The target was a cyclophilin-like domain-containing protein from Erysipelotrichaceae.

Target sequence: MKIKISDTRGNDVTCTLNESEAAHALERMLPLKTSLSDYASNEKGFMPPKKINVFGAPLANGGTEVLAYYRPWNVVMLIYGGYSEYDELYELGMPVAGQGQIRNMKGEVLIEEIY

Starting nanobody, numbered sequentially along the chain: QVQLVETGGGSVQAGDSLTLSCAASERTSSNYAMGWYRQVPGKEREPVAALFLASGVTNYADSVEGRFTISRDNAKNTMYLRMSSLKPEDTAVYYCAALNLLLRRRDSDYWGQGTQVTVSS

Predicted starting complex, target first:
Amino acid sequence: MKIKISDTRGNDVTCTLNESEAAHALERMLPLKTSLSDYASNEKGFMPPKKINVFGAPLANGGTEVLAYYRPWNVVMLIYGGYSEYDELYELGMPVAGQGQIRNMKGEVLIEEIY
Amino acid sequence: QVQLVETGGGSVQAGDSLTLSCAASERTSSNYAMGWYRQVPGKEREPVAALFLASGVTNYADSVEGRFTISRDNAKNTMYLRMSSLKPEDTAVYYCAALNLLLRRRDSDYWGQGTQVTVSS
């Protein structure tokens, strides 16, 4: 299953979601209009309207990019500049298109399921 | 390298307000999340509030939302937790922390030694 994150400036990022219940929980909150903010120089994020149960979700294993959930602060993070495995950082999916646009995204975004 | 020192703890009555301070020995980068955690003896440390330095976004635990406010004075390298409408269940040791979101390693995170808050009914 795929989601699209789009801002009001023409930036679009497409992610695949994995099969975890955590990823399905995020999907069930869509469509979602929210604010995408910088959390670090390599990541953007938003707070979902409901906390996500991470039981059975895989940890994000490190790499170049990921769509992940950081449970302690209830933030869905879109990481795009390299990251390491970290406690309580759970993988929800992966960017598959528009990865180069992530650093330019800001402000209001629409997050929606696509086919 | 960065030392965090909590102050402002103490004993108060239910319904009172209290402000905790967390002074940092040097400036932390915008790649840190600054936060407050609390711990009741025999239980795991739990997040209370966070301030993400890159954007100024704040986050609160459900149990304190609407009652607690996290803020920062950049000039003083000091973070605050204003606690209002305190309840006996807010009794805990409160820790401030600076968590490195870029490196995400325990040896790059900083923790204070904690300050006791006690709320009597």

All structures and binding effects reported here, however plausible, were computed rather than measured.

The first trial applied p.Thr28Leu/p.Arg106Asn to the starting binder, the initial reference. Thr28 in CDR1 had no steady contact, while Arg106 in CDR3 formed a salt bridge with target Asp87. The variant was predicted to bind more avidly and became the reference. Leu28 stayed clear of the target, and Asn106 hydrogen-bonded to Asp87. A neutral amide apparently sufficed there, though neither change was isolated.

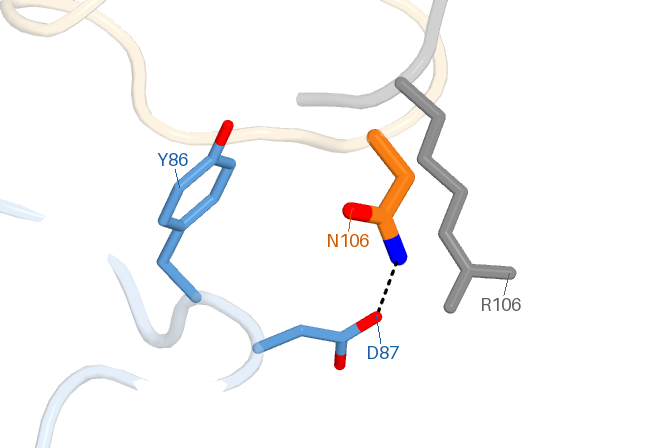
p.Arg106Asn beside target Tyr86 and Asp87, with the old side chain gray, the new one orange and target residues blue. Each close-up shows one of several predicted models, with close polar atoms joined by dashes; the text counts only contacts that most of the models share.

Next came p.Ser55His/p.Val57Thr in CDR2. Ser55 hydrogen-bonded to the backbone of target Asp38, and Val57 grazed target Ser37 and Tyr39. The predicted effect was weaker binding, so the reference stood. The variant could not be placed reliably, but a histidine ring may have fitted poorly against the target strand.

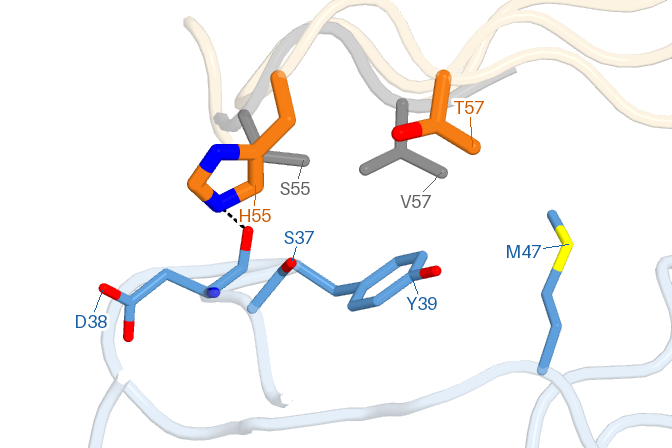
p.Ser55His/p.Val57Thr with target Ser37, Asp38, Tyr39 and Met47.

In p.Asn31Asp/p.Asn106Arg, the binder's CDR1 asparagine had touched target Ala40 and hydrogen-bonded to the backbone and side chain of Ser41, while Asn106 had bonded to target Asp87. Predicted binding came out at parity with the reference, which was retained. Asp31 reproduced the asparagine's contacts, and Arg106 restored the salt bridge. Both exchanges seemed tolerable, unless their effects canceled.

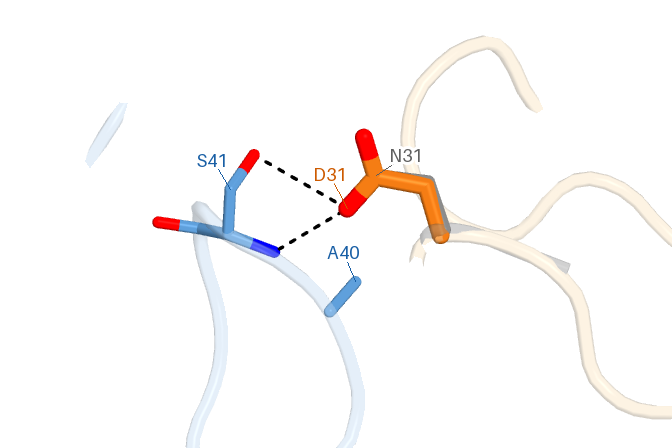
p.Asn31Asp with target Ala40 and Ser41.

The p.Gly35Leu/p.Phe52Arg trial altered a CDR1 glycine at the edge of target Trp73 and a CDR2 phenylalanine lying against target Tyr39, Trp73 and Val75. With both in place, predicted binding fell sharply, and they were discarded. No dependable complex emerged. Arginine probably brought charge into a nonpolar patch, and leucine may have crowded the tryptophan.

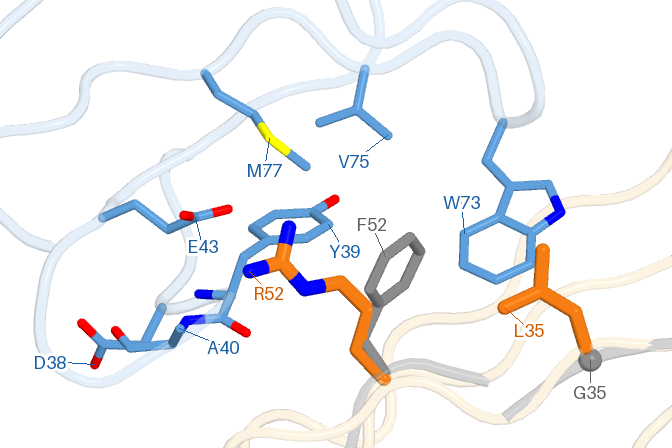
p.Gly35Leu/p.Phe52Arg laid onto the earlier design's pose, near target Tyr39, Trp73 and Val75.

In p.Asn31Asp/p.Arg104Leu, the change beside target Ala40 and Ser41 recurred with one in CDR3, where Arg104 paired with target Glu43 and touched Met77, Tyr86 and Leu89. All told, the variant was predicted to bind more strongly and became the reference. Asp31 again kept its contacts, while Leu104 settled against target Ile79, Tyr83 and Tyr86. These largely nonpolar neighbors plausibly suited leucine well enough to offset the lost salt bridge.

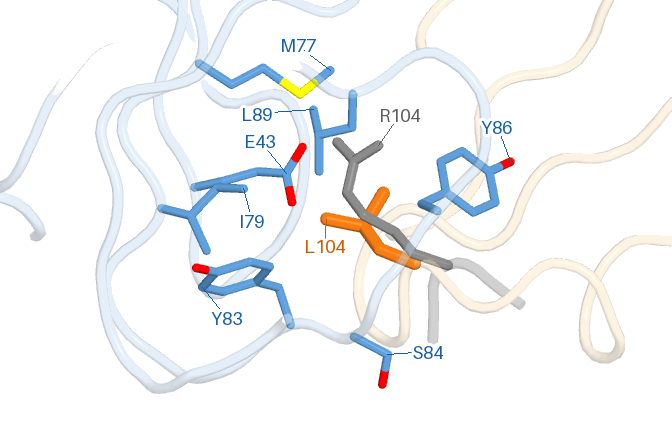
p.Arg104Leu among target Glu43, Ile79, Tyr83 and Tyr86.

The p.Val57Ile/p.Leu99Glu trial replaced a valine skimming target Ser37, Tyr39 and Met47, and a CDR3 leucine resting on target Tyr70. The pair was favorable for predicted binding and was carried forward. Ile57 remained peripheral, but Glu99 hydrogen-bonded to Tyr70 and Trp73, whose bond to binder Tyr37 disappeared. The likely advantage was that a carboxylate could accept bonds from the tyrosine hydroxyl and indole NH, as leucine could not.

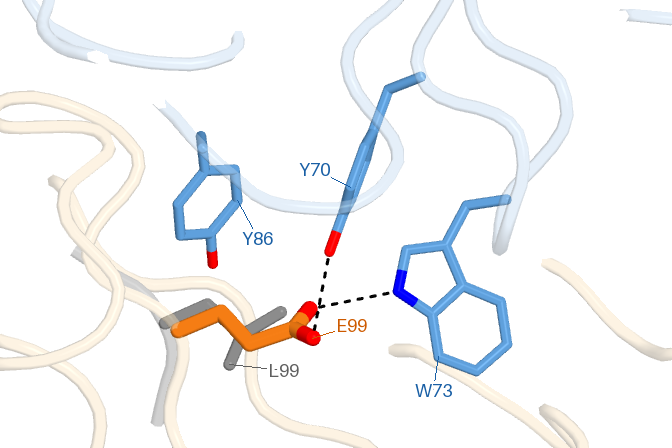
p.Leu99Glu with target Tyr70, Trp73 and Tyr86.

Next, p.Ser30Ile/p.Asp31Thr/p.Glu99Phe altered a CDR1 serine grazing target Tyr39, the aspartate bonded to target Ser41 and the glutamate bonded to target Tyr70 and Trp73. This variant was expected to bind far less avidly and was dropped. Its placement was uncertain. Phenylalanine could not replace the glutamate's hydrogen bonds, though the CDR1 changes may also have contributed.

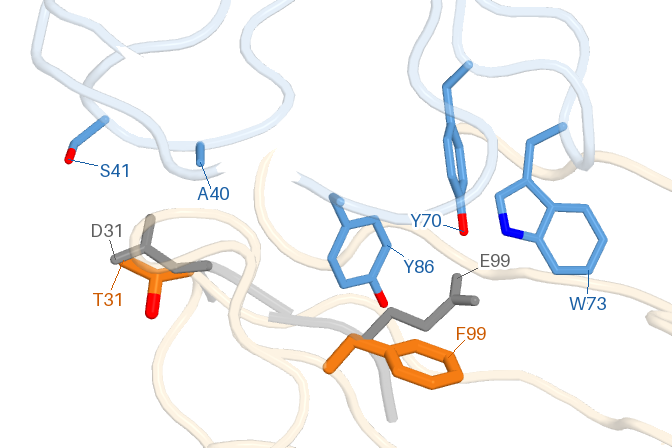
p.Asp31Thr and p.Glu99Phe with target Ala40, Ser41, Tyr70 and Trp73.

Before p.Phe52Met/p.Asp109Ile, binder Phe52 lay against target Tyr39 and Trp73, and Asp109 in CDR3 hydrogen-bonded to target Tyr86. The changes weakened predicted binding, leaving the reference unchanged. Met52 reached the same two rings, while Ile109 only brushed Tyr86. Flexible methionine may have fitted less snugly than a flat ring, but the lost bond and shifted CDR3 contacts were alternative explanations.

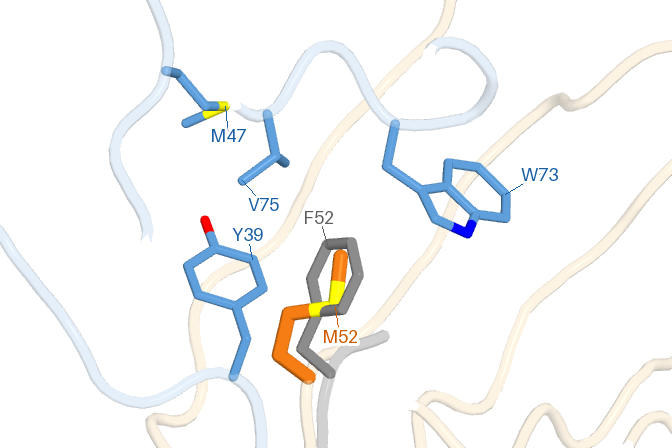
p.Phe52Met with target Tyr39, Met47, Trp73 and Val75.

In p.Asn59Phe/p.Leu101Arg, the CDR2 asparagine had touched target Met47 and Trp73 and bonded to the latter's backbone, while the CDR3 leucine had leaned on target Tyr39. The computed result was parity, and the reference stayed. Phe59 met target Pro72, Trp73 and Asn74 without that bond. Arg101 formed a salt bridge with target Glu43 and touched Tyr70 and Met77. New interactions perhaps just balanced those surrendered.

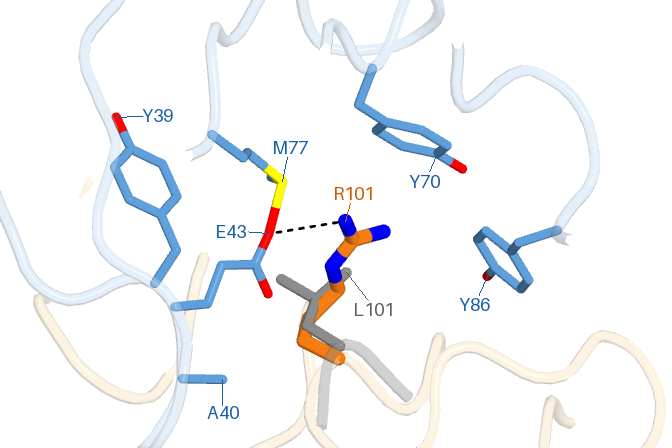
p.Leu101Arg near target Tyr39, Glu43, Tyr70 and Met77.

The p.Asp31Gly/p.Asn59Asp/p.Leu103Lys trial changed the binder residues bonded to target Ser41 and the Trp73 backbone, plus a CDR3 leucine skimming target Tyr83 and Ser84. With these in place, predicted binding dropped steeply, and none was kept. The model gave no trustworthy arrangement. Glycine offered Ser41 no side chain, and aspartate lacked asparagine's hydrogen-bond donor, so either could have been costly.

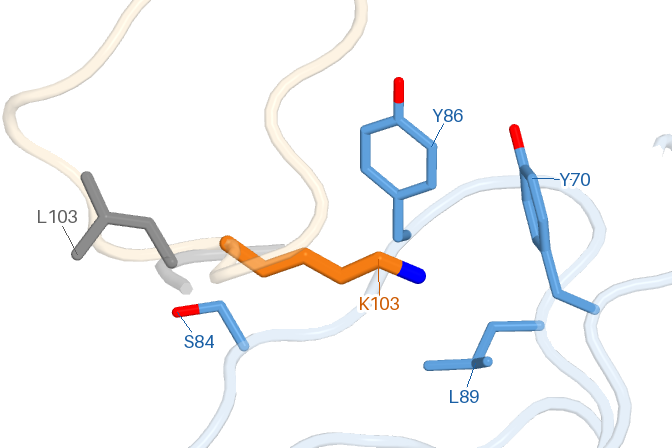
p.Leu103Lys near target Tyr70, Ser84, Tyr86 and Leu89.

Then p.Asp31Tyr/p.Ser55Gln replaced the aspartate against target Ala40 and Ser41, and a serine by then only grazing target Ser37 and Asp38. Overall, the variant was predicted to bind much more weakly and was set aside. Its position on the target was unresolved. Both new side chains were longer and may have overfilled sites suited to short polar groups.

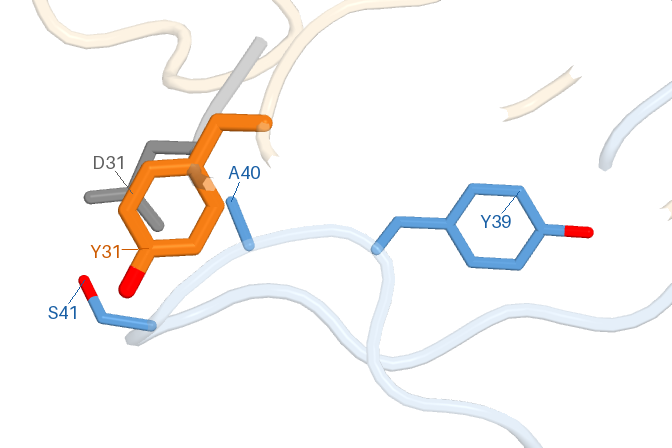
p.Asp31Tyr with target Tyr39, Ala40 and Ser41.

The p.Ala50Lys/p.Phe52Tyr trial altered two CDR2 residues touching target Trp73, the second also touching Tyr39. The pair was strongly unfavorable for predicted binding and was rejected. No reliable binding geometry was found. A long, charged lysine probably could not occupy alanine's space, and the tyrosine hydroxyl may have lacked a partner.

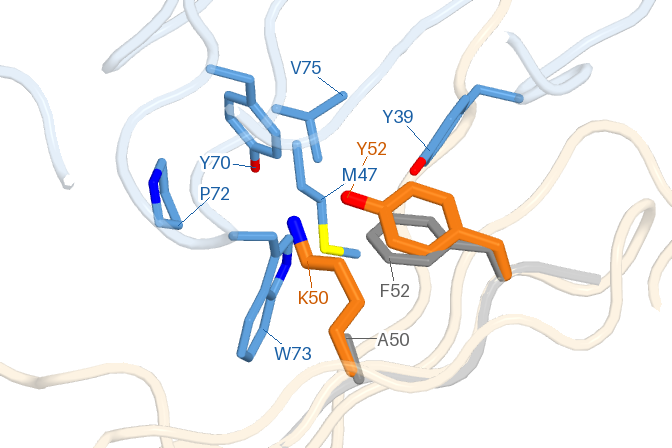
p.Ala50Lys/p.Phe52Tyr laid onto the earlier design's pose, near target Tyr39, Trp73 and Val75.

The single change p.Leu101Ala shortened the binder side chain resting on target Tyr39. The variant was expected to bind less avidly, so leucine stayed. Ala101 made only glancing contact with target Tyr39, Ala40 and Glu43, and nearby contacts shifted. Since the arginine-containing variant had held level, this position seemed to need enough length to reach the target.

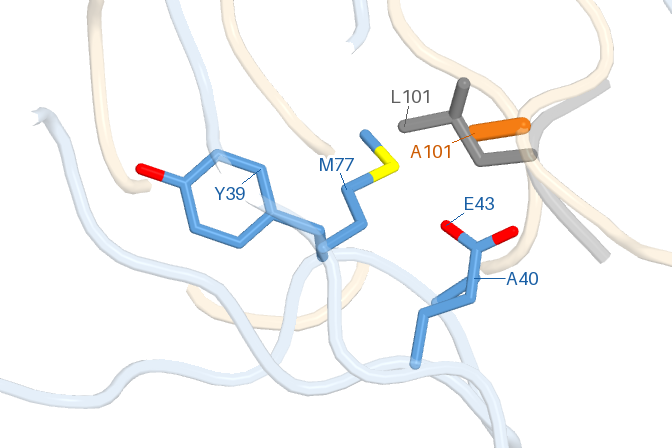
p.Leu101Ala with target Tyr39, Ala40, Glu43 and Met77.

In p.Ala50Leu/p.Phe52Gly, the alanine against target Trp73 was enlarged and the phenylalanine against target Tyr39 and Trp73 lost its side chain. The computed effect was a severe weakening of binding, and the reference stood. The complex could not be modeled with confidence. Extra bulk at binder position 50 apparently could not replace the ring and may itself have clashed.

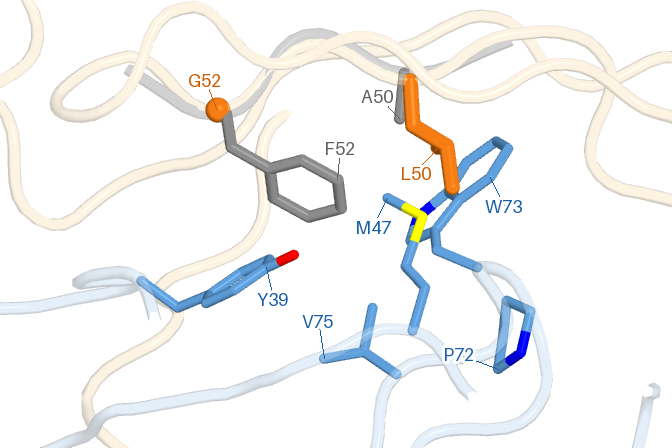
p.Ala50Leu/p.Phe52Gly laid onto the earlier design's pose, near target Tyr39, Trp73 and Val75.

The p.Ala33Leu trial enlarged a CDR1 residue that had no steady target contact in the reference. Predicted binding showed a gain, making this variant the reference. Leu33 lightly touched target Tyr70 and Trp73. Binder Tyr37 regained its hydrogen bond to Trp73, Glu99 traded that partner for target Tyr86, and binder Leu103 formed a backbone bond with target Ser84. Leucine probably filled spare room beside the rings and adjusted its neighbors' fit.

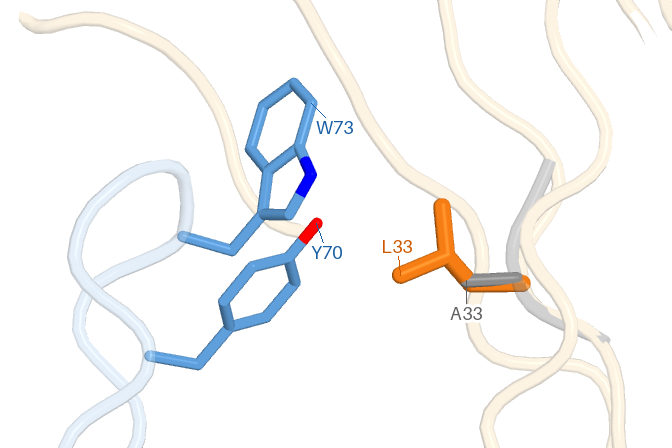
p.Ala33Leu with target Tyr70 and Trp73.

Next, p.Gly56Ser/p.Leu102Ser changed a CDR2 glycine without steady contacts and a CDR3 leucine lying against target Asn42. With both in place, predicted binding stayed level, and neither was adopted. Ser56 remained free of the target, while Ser102 bonded to Asn42 through its own backbone, suggesting that the leucine side chain was dispensable.

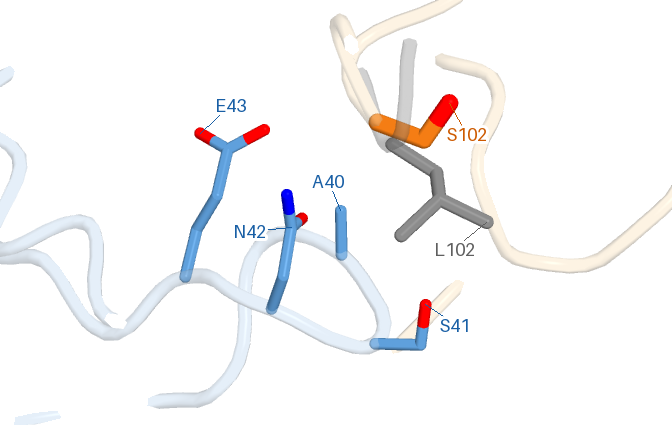
p.Leu102Ser with target Ala40, Ser41, Asn42 and Glu43.

In p.Leu102Ser/p.Leu103Asn/p.Asp109Ile, the original CDR3 residues had respectively touched target Asn42, bonded backbone to backbone with Ser84 and hydrogen-bonded to Tyr86. Taken together, the changes were predicted to strengthen binding and were carried forward. Ser102 made its backbone bond to Asn42, Asn103 had no steady contact, and Ile109 grazed target Tyr70 and Tyr86. Binder Leu101 and Leu104 both gained contact with Tyr70. The loop may have settled better, but with several contacts lost, the gain was not clearly explained.

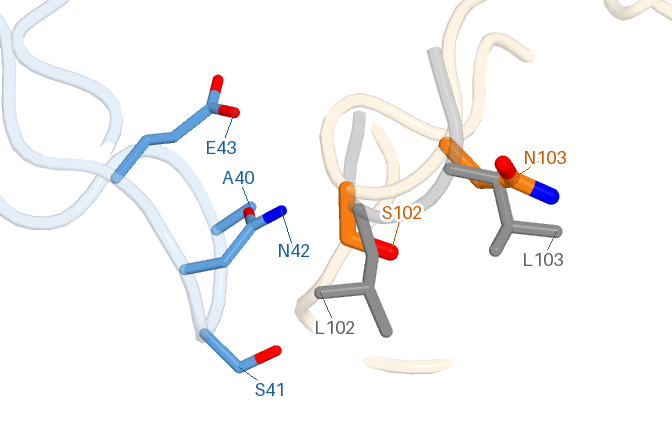
p.Leu102Ser/p.Leu103Asn with target Ala40, Ser41, Asn42 and Glu43.

The p.Ser55Asn/p.Asp107Gly trial replaced the serine skimming target Ser37 and Asp38, and a CDR3 aspartate with no steady contact. The pair was favorable for predicted binding and was kept. Asn55 lay against Ser37 and hydrogen-bonded to the Asp38 backbone, perhaps offering a fit that the larger histidine and glutamine had not. Gly107 made no steady contact, but may have helped by relaxing the loop or removing a negative charge near an acidic surface.

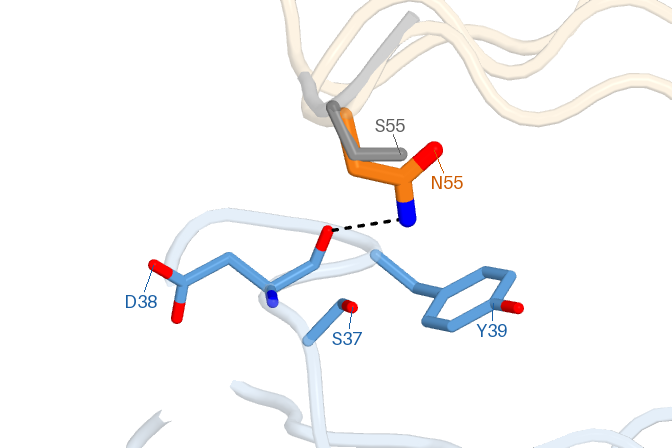
p.Ser55Asn with target Ser37, Asp38 and Tyr39.

That variant was the best overall, with a confidently modeled interface and far better predicted binding than the start. It carried p.Thr28Leu/p.Asn31Asp/p.Ala33Leu/p.Ser55Asn/p.Val57Ile/p.Leu99Glu/p.Leu102Ser/p.Leu103Asn/p.Arg104Leu/p.Arg106Asn/p.Asp107Gly/p.Asp109Ile.

Final sequence: QVQLVETGGGSVQAGDSLTLSCAASERLSSDYLMGWYRQVPGKEREPVAALFLANGITNYADSVEGRFTISRDNAKNTMYLRMSSLKPEDTAVYYCAAENLSNLRNGSIYWGQGTQVTVSS

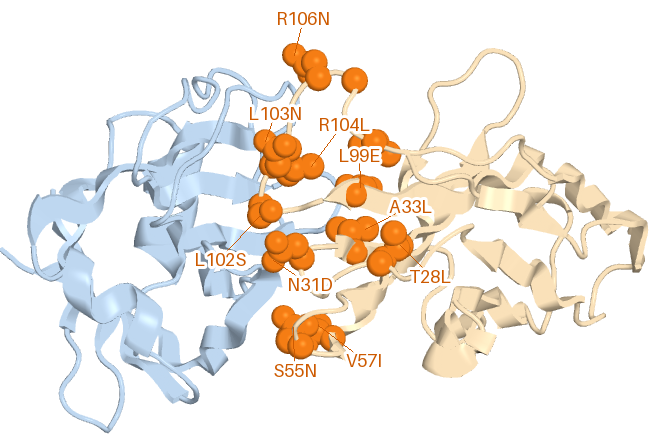
The whole final complex, with the target pale blue, the binder pale orange and side chains differing from the start as orange spheres.

The predictions favored a binder that closely surrounded the target's aromatic residues. Target Trp73 was central, enclosed by binder Leu33, Tyr37, Pro47, a small Ala50, the Phe52 ring and Asn59. Phe52 also covered target Tyr39, while leucines at binder positions 101 and 104 together reached target Tyr39, Tyr70, Met77 and Tyr86.

The favored polar groups had specific partners: binder Glu99 for target Tyr70 and Trp73, Asp or Asn at 31 for target Ser41, Asn55 and Asn59 for the target backbone at Asp38 and Trp73, and Asn106 for target Asp87. Framework Asp62 kept its salt bridge with target Lys51, but the arginine salt bridges from CDR3 appeared dispensable.

The predictions disfavored shortening binder Leu101 to alanine. Less certainly, because those changes came in combinations, they argued against replacing Phe52, enlarging Gly35 or Ala50, putting bulky residues at 31 or 55, and removing the hydrogen-bonding groups at 31 and 99.